Side-chain edits in a minibinder against a Brevundimonas transcriptional regulator

The binder covered a largely helical surface of its target, a transcriptional regulator from Brevundimonas, together with neighboring strands and loops. This surface offered nonpolar patches bordered by polar and charged side chains. All structures and outcomes described here were computed, and none came from a binding measurement.

Target sequence: MVLVACSFIDGQLAAALRAKLLDVPAVEKLLEGFNAPLGTFSARIAIARAVGVISAVEHAECERLRKVRNEFAHRVHCSFDDEKIEAICRELAFSAKPYVKADGEAVHVSSRGALSTAATALMLRLANRAHYASKHRIADREWEY

Starting binder, 63 residues: MPPDQLREFEELFAILEAFLRDAEREIVNSSDSDERRFLRRDFQAVERQLQRLRRRFRRRAEE

A model of the two together, with the target as the first chain:
């Protein structure tokens, strides 16, 4: 699940960056290919925030998903019961939130529930981001000095 | 609208829809019935948003 979400988001960040940055060959050299400086998920998250194709909240959420993915990728025995995973999932911005019922009892949202809902919400937000980024592409200009 | 651009958007929505179905499947096994009911409602709202987005892209493609 989290690997699929991160792979999708990684591709959509590249698409949004292509739509935002100048339409020049240098952009493709940055994003794709062997040794591309912006070819990794981590680099794409950072530059997407820097050029404003994602918000501060979206940036932090991307980083949370990347950290969860890395935990599952690096640890042979990683589960949603892990303390580190639970800590990250408690801070997810786009997850379904605990709700207090009329009788004062809170509805609990598990780490798996929080991650599933947050990942889905972020993927939906970014699916159309390249379209909106293209409407505000960086202006190409001649520099006098 | 170019046919390859429409194909790309339809592939995107297929990926999103498949992911949504997998996410729903993962929460059906929660031991907390209140959590299951709450998250199911949340996913129904997300699916409606997904279908609205899909209709917008298709309308744009007809222009």
């Amino acid at each position: 699940m989290v690997l699929v979400a991160c792979s999708f988001i990684d591709g959509q960040l590249a698409a949004a960056l292509r739509a935002k940055l100048l339409d020049v060959p240098a952009v493709e050299k940055l994003l794709e290919g062997f040794n591309a400086p912006l070819g990794t998920f981590s680099a794409r998250i950072a530059i997407a925030r820097a050029v404003g194709v994602i918000s501060a909240v979206e940036h932090a959420e991307c980083e949370r998903l990347r950290k969860v993915r890395n935990e599952f990728a690096h640890r042979v025995h990683c589960s949603f019961d892990d303390e580190k995973i639970e800590a990250i999932c408690r801070e997810l911005a786009f997850s379904a939130k605990p709700y207090v019922k009329a009788d004062g009892e809170a509805v609990h949202v598990s780490s798996r529930g929080a991650l599933s809902t947050a990942a889905t919400a972020l993927m939906l937000r970014l699916a159309n981001r390249a379209h909106y980024a293209s409407k505000h592409r960086i202006a190409d200009r001649e520099w006098e000095y | 609208m170019p046919p390859d651009q429409l194909r790309e958007f339809e592939e995107l929505f297929a990926i999103l829809e498949a992911f949504l179905r997998d996410a729903e499947r993962e929460i059906v096994n929660s031991s907390d019935s209140d959590e299951r009911r709450f998250l199911r409602r949340d996913f129904q709202a997300v699916e409606r948003q997904l279908q609205r987005l899909r209709r917008r892209f298709r309308r744009r493609a007809e222009e």

The binder's first helix lay against target residues that included F8, R112 and M123. Its second helix ran from the target's K101 and S110, past T117, to H131. Each mutant was compared with the parent, meaning the best design up to that point.

1. When L39N was introduced into the parent, predicted binding declined. L39, in the second helix, had rested against the target's G113, and the mutant could not be placed reliably. Glycine leaves room for a neighbor's nonpolar side chain, a space that the shorter, polar asparagine probably filled poorly.

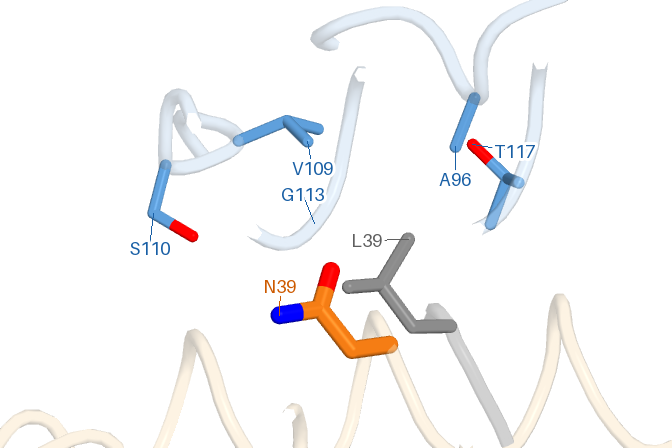
L39N near target G113 and T117, with the old side chain gray, the new one orange and target residues blue. Throughout, dashed lines are the polar contacts of just the one model drawn; only those that persist from model to model count as bonds in the text.

2. With L12W and R60S, the complex was predicted to form about as readily as the parent's. In the first helix, W12 kept leucine's contact with target F8, left Q12 and reached A127, hydrogen-bonding to its backbone. In the second, S60 gave up arginine's hydrogen bond and packing with target H131. A gain may have offset a loss, but neither edit was isolated, and neither was kept.

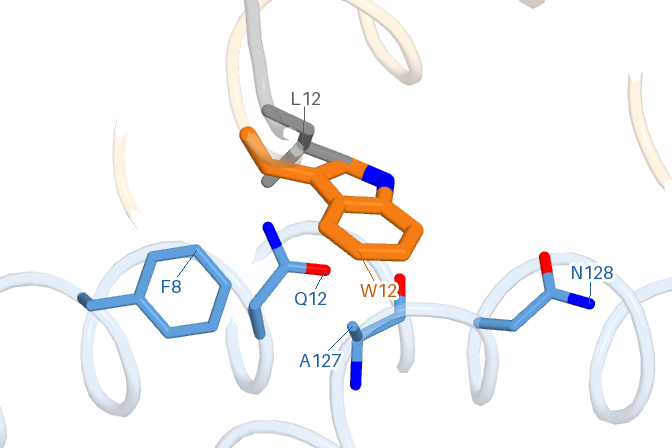
L12W with target F8, Q12, A127 and N128.

3. L16R came out behind the parent in predicted binding. L16 had nestled against the target's F8 and M123 from the first helix. No dependable arrangement emerged for the mutant, plausibly because a charged group is costly to bury between aromatic and methionine side chains.

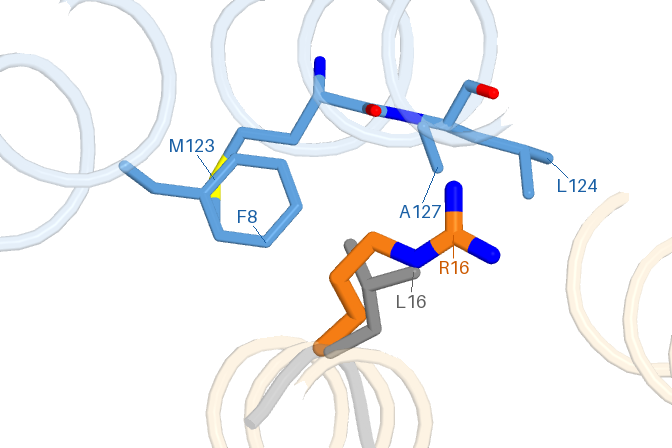
L16R laid onto the earlier design's pose, with target F8, M123, L124 and A127.

4. For F38L with A45E, predicted affinity was greatly improved. At position 38 in the second helix, phenylalanine had touched target A96, K97, V107 and V109, whereas leucine met A96, Y99 and V107. Binder D42 also reached target T117. Position 45 made no lasting contact as either residue. Leucine may have fitted the strands and loop better, or glutamate may have helped indirectly, so the credit belonged to the pair. This mutant became the parent.

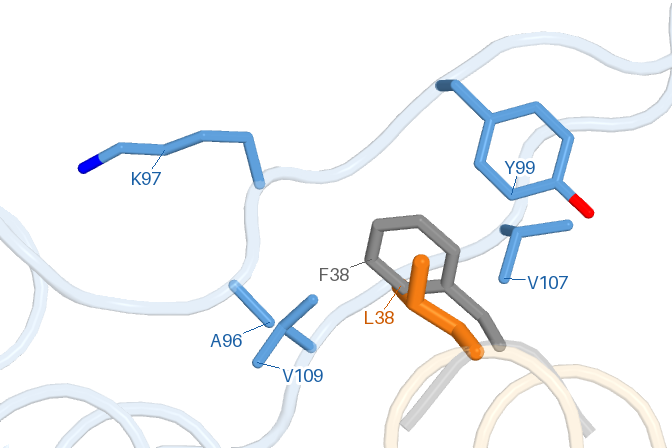
F38L with target A96, K97, Y99, V107 and V109.

5. E35A was a large loss for modelled binding. From the second helix, E35 had lain against target V109 and S110 and hydrogen-bonded to both the backbone and side chain of S110. Alanine only grazed V107 and H108, and contacts along the first helix shifted. The carboxylate appeared to anchor this loop in a way that a methyl group could not.

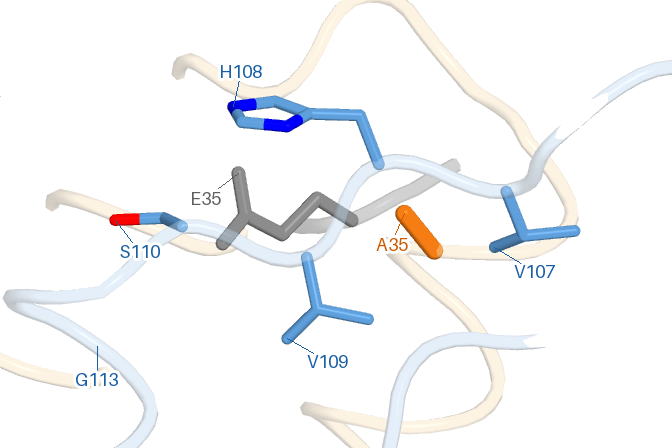
E35A with target V107, H108, V109 and S110.

6. As for E26L, predicted binding got much worse. Leucine preserved this first-helix position's contact with target R112 but lost the salt bridge, and a new contact between binder D42 and target A96 did not compensate. The charge evidently mattered more than touching the arginine.

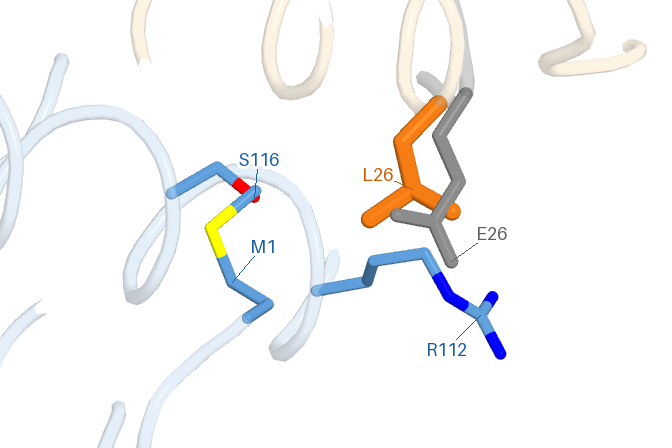
E26L with target M1, R112 and S116.

7. When L38I and L39K were introduced together, computed binding fell sharply. I38 retained target Y99 but lost A96 and V107. K39 left G113 to hydrogen-bond with target S110, against which binder E35 no longer packed. Even a new salt bridge from binder D22 to target R112 was insufficient. Either isoleucine's branching near the backbone or lysine's charge could have been responsible.

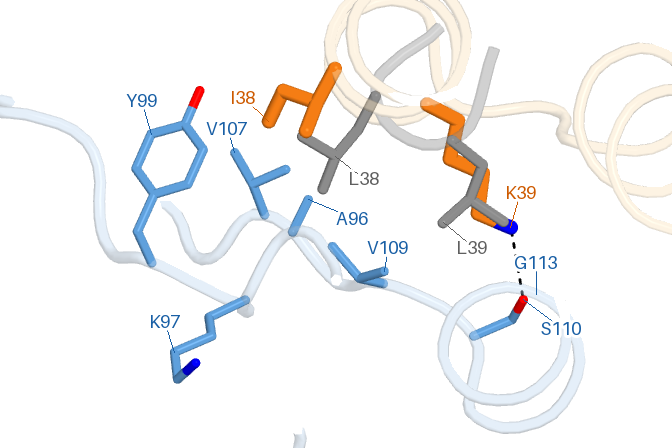
L38I and L39K with target A96, Y99, V107, S110 and G113.

8. With L38A, the complex was expected to form far less readily. Leucine had spanned target A96, Y99 and V107, and the mutant had no trustworthy placement. Alanine was presumably too small to fill this site.

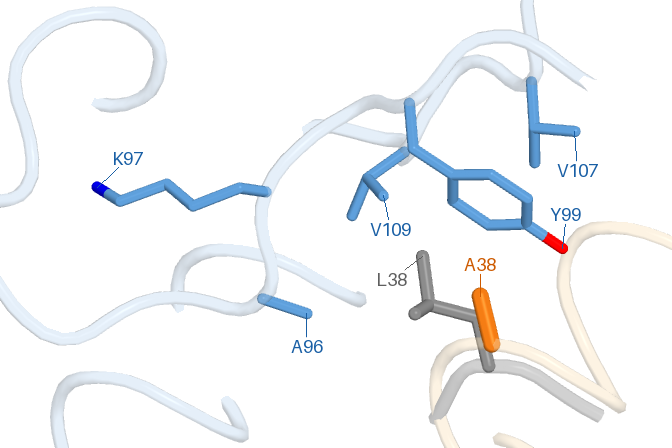
L38A with target A96, Y99 and V107.

9. L12F finished far behind the parent in predicted binding. Phenylalanine kept leucine's contacts with target F8 and A127 and added Q12, so the contacts did not explain the loss. Nor did bulk alone, since the larger tryptophan had been tolerated alongside R60S in an earlier parent.

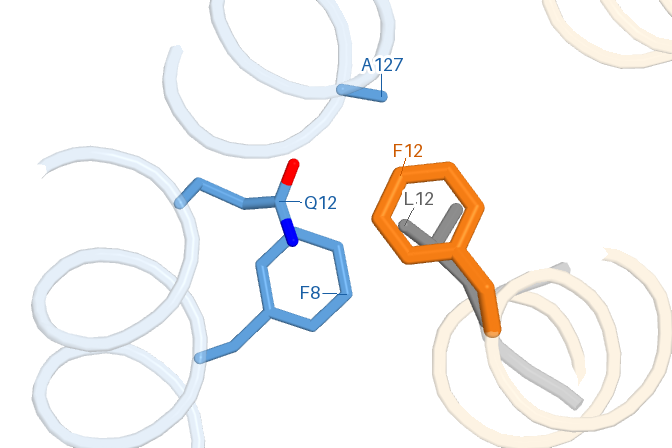
L12F with target F8, Q12 and A127.

10. For I27V with D34Y, predicted affinity was compromised. In the first helix, valine touched target R112 just as isoleucine had. In the second, Y34 stayed against target K101 and V107 but lacked aspartate's salt bridge to K101, while binder D42 gained target A96. The missing charge was a plausible cause, although this mutant could not separate the edits.

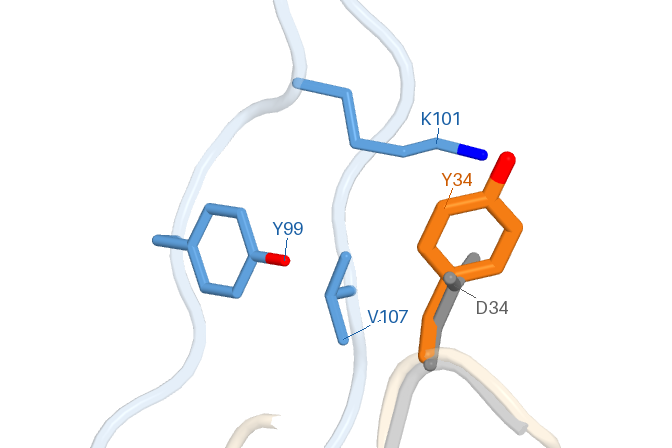
D34Y with target Y99, K101 and V107.

11. D34Y alone was a large loss for computed binding. Tyrosine again lay against target K101 and V107 without the salt bridge. The ion pair thus appeared to outweigh any relief from removing a negative charge near target E105. Why the loss had been milder with I27V was unclear.

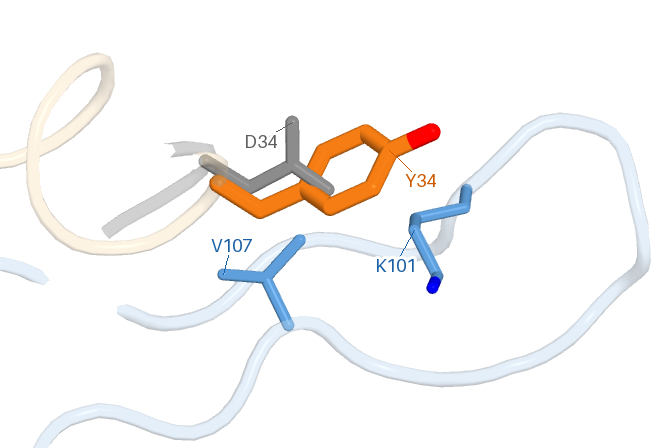
D34Y with target K101 and V107.

12. In the case of F43Y, modelled binding got much worse. F43, in the second helix, had sat against target S116 and T117, and the mutant's position on the target was uncertain. Although those neighbors are polar, there may have been no room or suitable partner for the added hydroxyl.

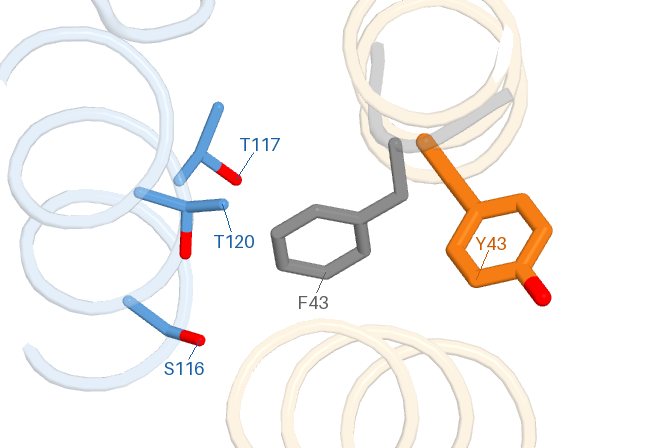
F43Y with target S116, T117 and T120.

13. When F19A was introduced, predicted binding declined steeply. This first-helix ring had occupied a pocket formed by target M1, V4, A5, A119, T120 and M123, of which alanine reached only M123. Binder L16 and A23 found new contacts, but D42 and F43 lost their hold on target T117, and F43 on S116 too. Emptying the pocket seemed to unsettle both helices.

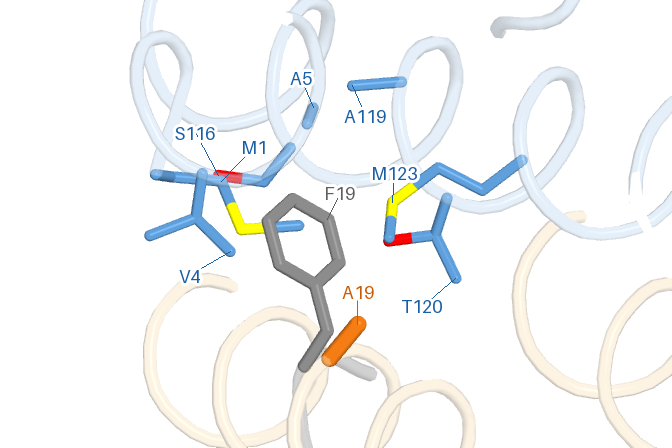
F19A with target M1, V4, A5, A119, T120 and M123.

14. With F9Q, the complex was predicted to form more readily. Neither residue at this first-helix position touched the target consistently, and elsewhere binder V46 replaced Q49 against target L124. Glutamine generally suits an exposed helix surface better than phenylalanine, but the contacts gave no clear explanation. This mutant became the parent.

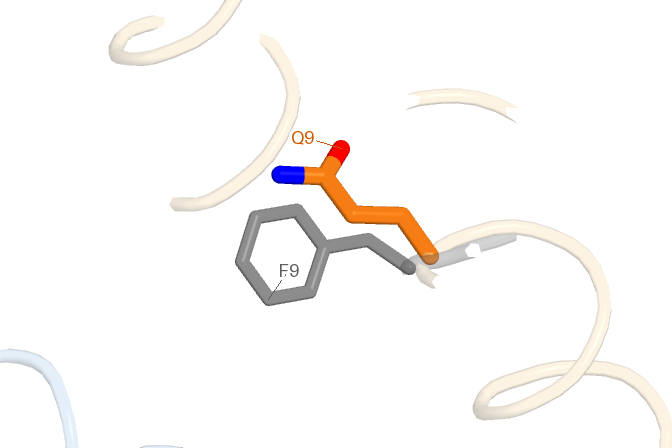
F9Q, with no target residue close enough to be drawn.

15. I15F with F19Y came out about level with the parent in predicted binding. In the first helix, F15 added target V4 to the existing F8 contact. Y19 hydrogen-bonded to the backbone of target M1 and kept V4, T120 and M123, but lost A5 and A119. Binder Q9 gained a hydrogen bond to the backbone of target A127, while the second helix lost contacts with T120 and N128. The changes may have balanced, and the parent was retained.

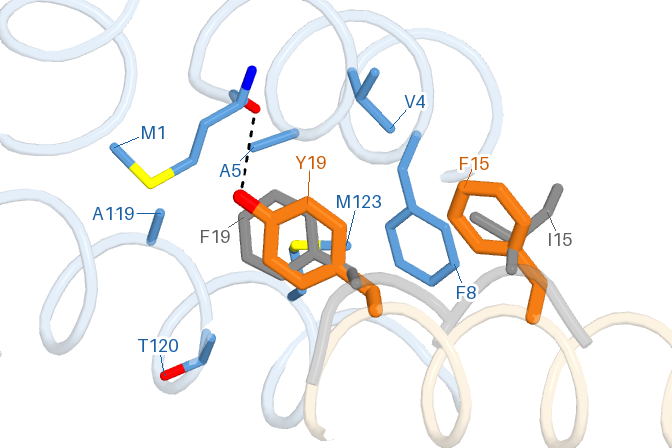
I15F and F19Y with target M1, V4, F8, T120 and M123.

16. For D34Y, now in the parent carrying Q9, predicted affinity was severely compromised. D34 had paired with target K101 and touched V107, whereas the mutant could not be positioned with confidence. The result again suggested a need for the salt bridge.

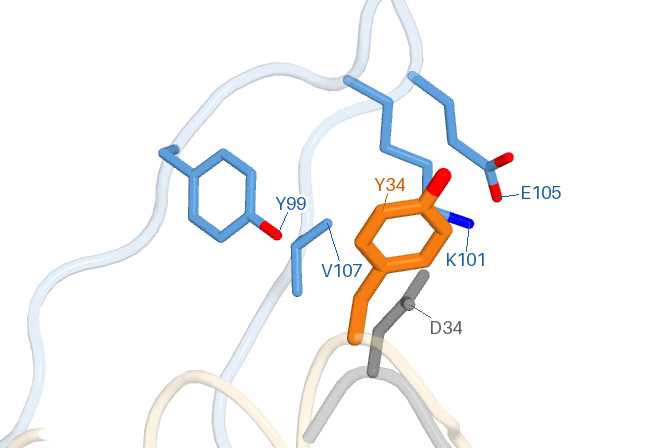
D34Y with target Y99, K101, E105 and V107.

17. L12T was a gain for predicted binding. Threonine touched target F8, as leucine had. Binder Q9 gained a hydrogen bond to the backbone of target A127, and D34 and L38 added packing against target K101 and A96, respectively, while the second helix lost contacts with T120 and N128. The smaller side chain may have let the binder settle differently, though similar shifts had brought no benefit in mutant 15. The edit was kept.

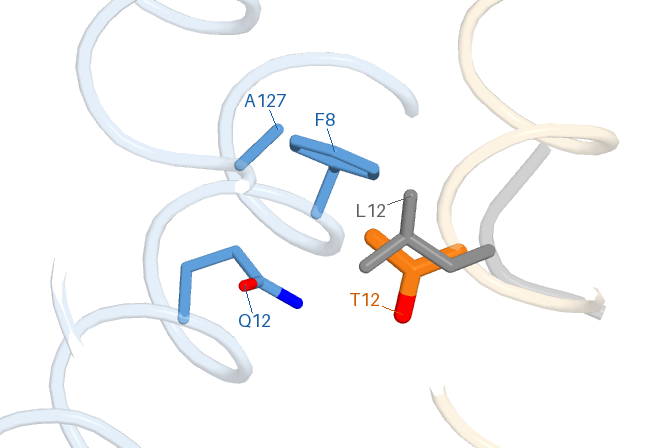
L12T with target F8, Q12 and A127.

Mutant 17 was the best design overall, carrying F9Q, L12T, F38L and A45E. Its interface was modelled with confidence, and its predicted binding far surpassed that of the starting binder.

Final sequence: MPPDQLREQEETFAILEAFLRDAEREIVNSSDSDERRLLRRDFQEVERQLQRLRRRFRRRAEE

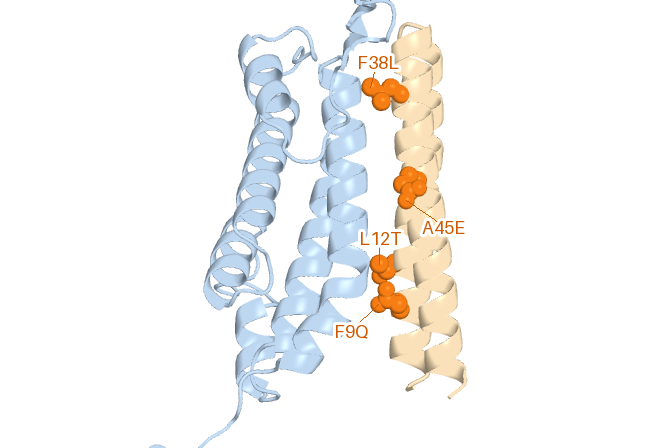
The final complex, with the target pale blue, the binder pale orange and side chains that differ from the start as orange spheres.

The predictions favored a nonpolar core on the binder: L16 against target F8 and M123, an aromatic ring at 19 in the pocket around V4 and M123, L39 over G113, and F43 against S116 and T117. Leucine at 38, beside target A96 and Y99, was preferred to alanine, though its advantage over phenylalanine and isoleucine was seen only in paired edits. Around this core, the predictions favored acidic side chains, with binder E26 facing target R112, D34 facing K101 and E35 hydrogen-bonding to S110. Near the start of the first helix, they favored glutamine at 9 and threonine at 12.

The edits to avoid, by the same predictions, were those that removed these acids, shrank binder position 19 or 38 to alanine, placed arginine at 16 or asparagine at 39, added a hydroxyl to F43, or put phenylalanine at 12.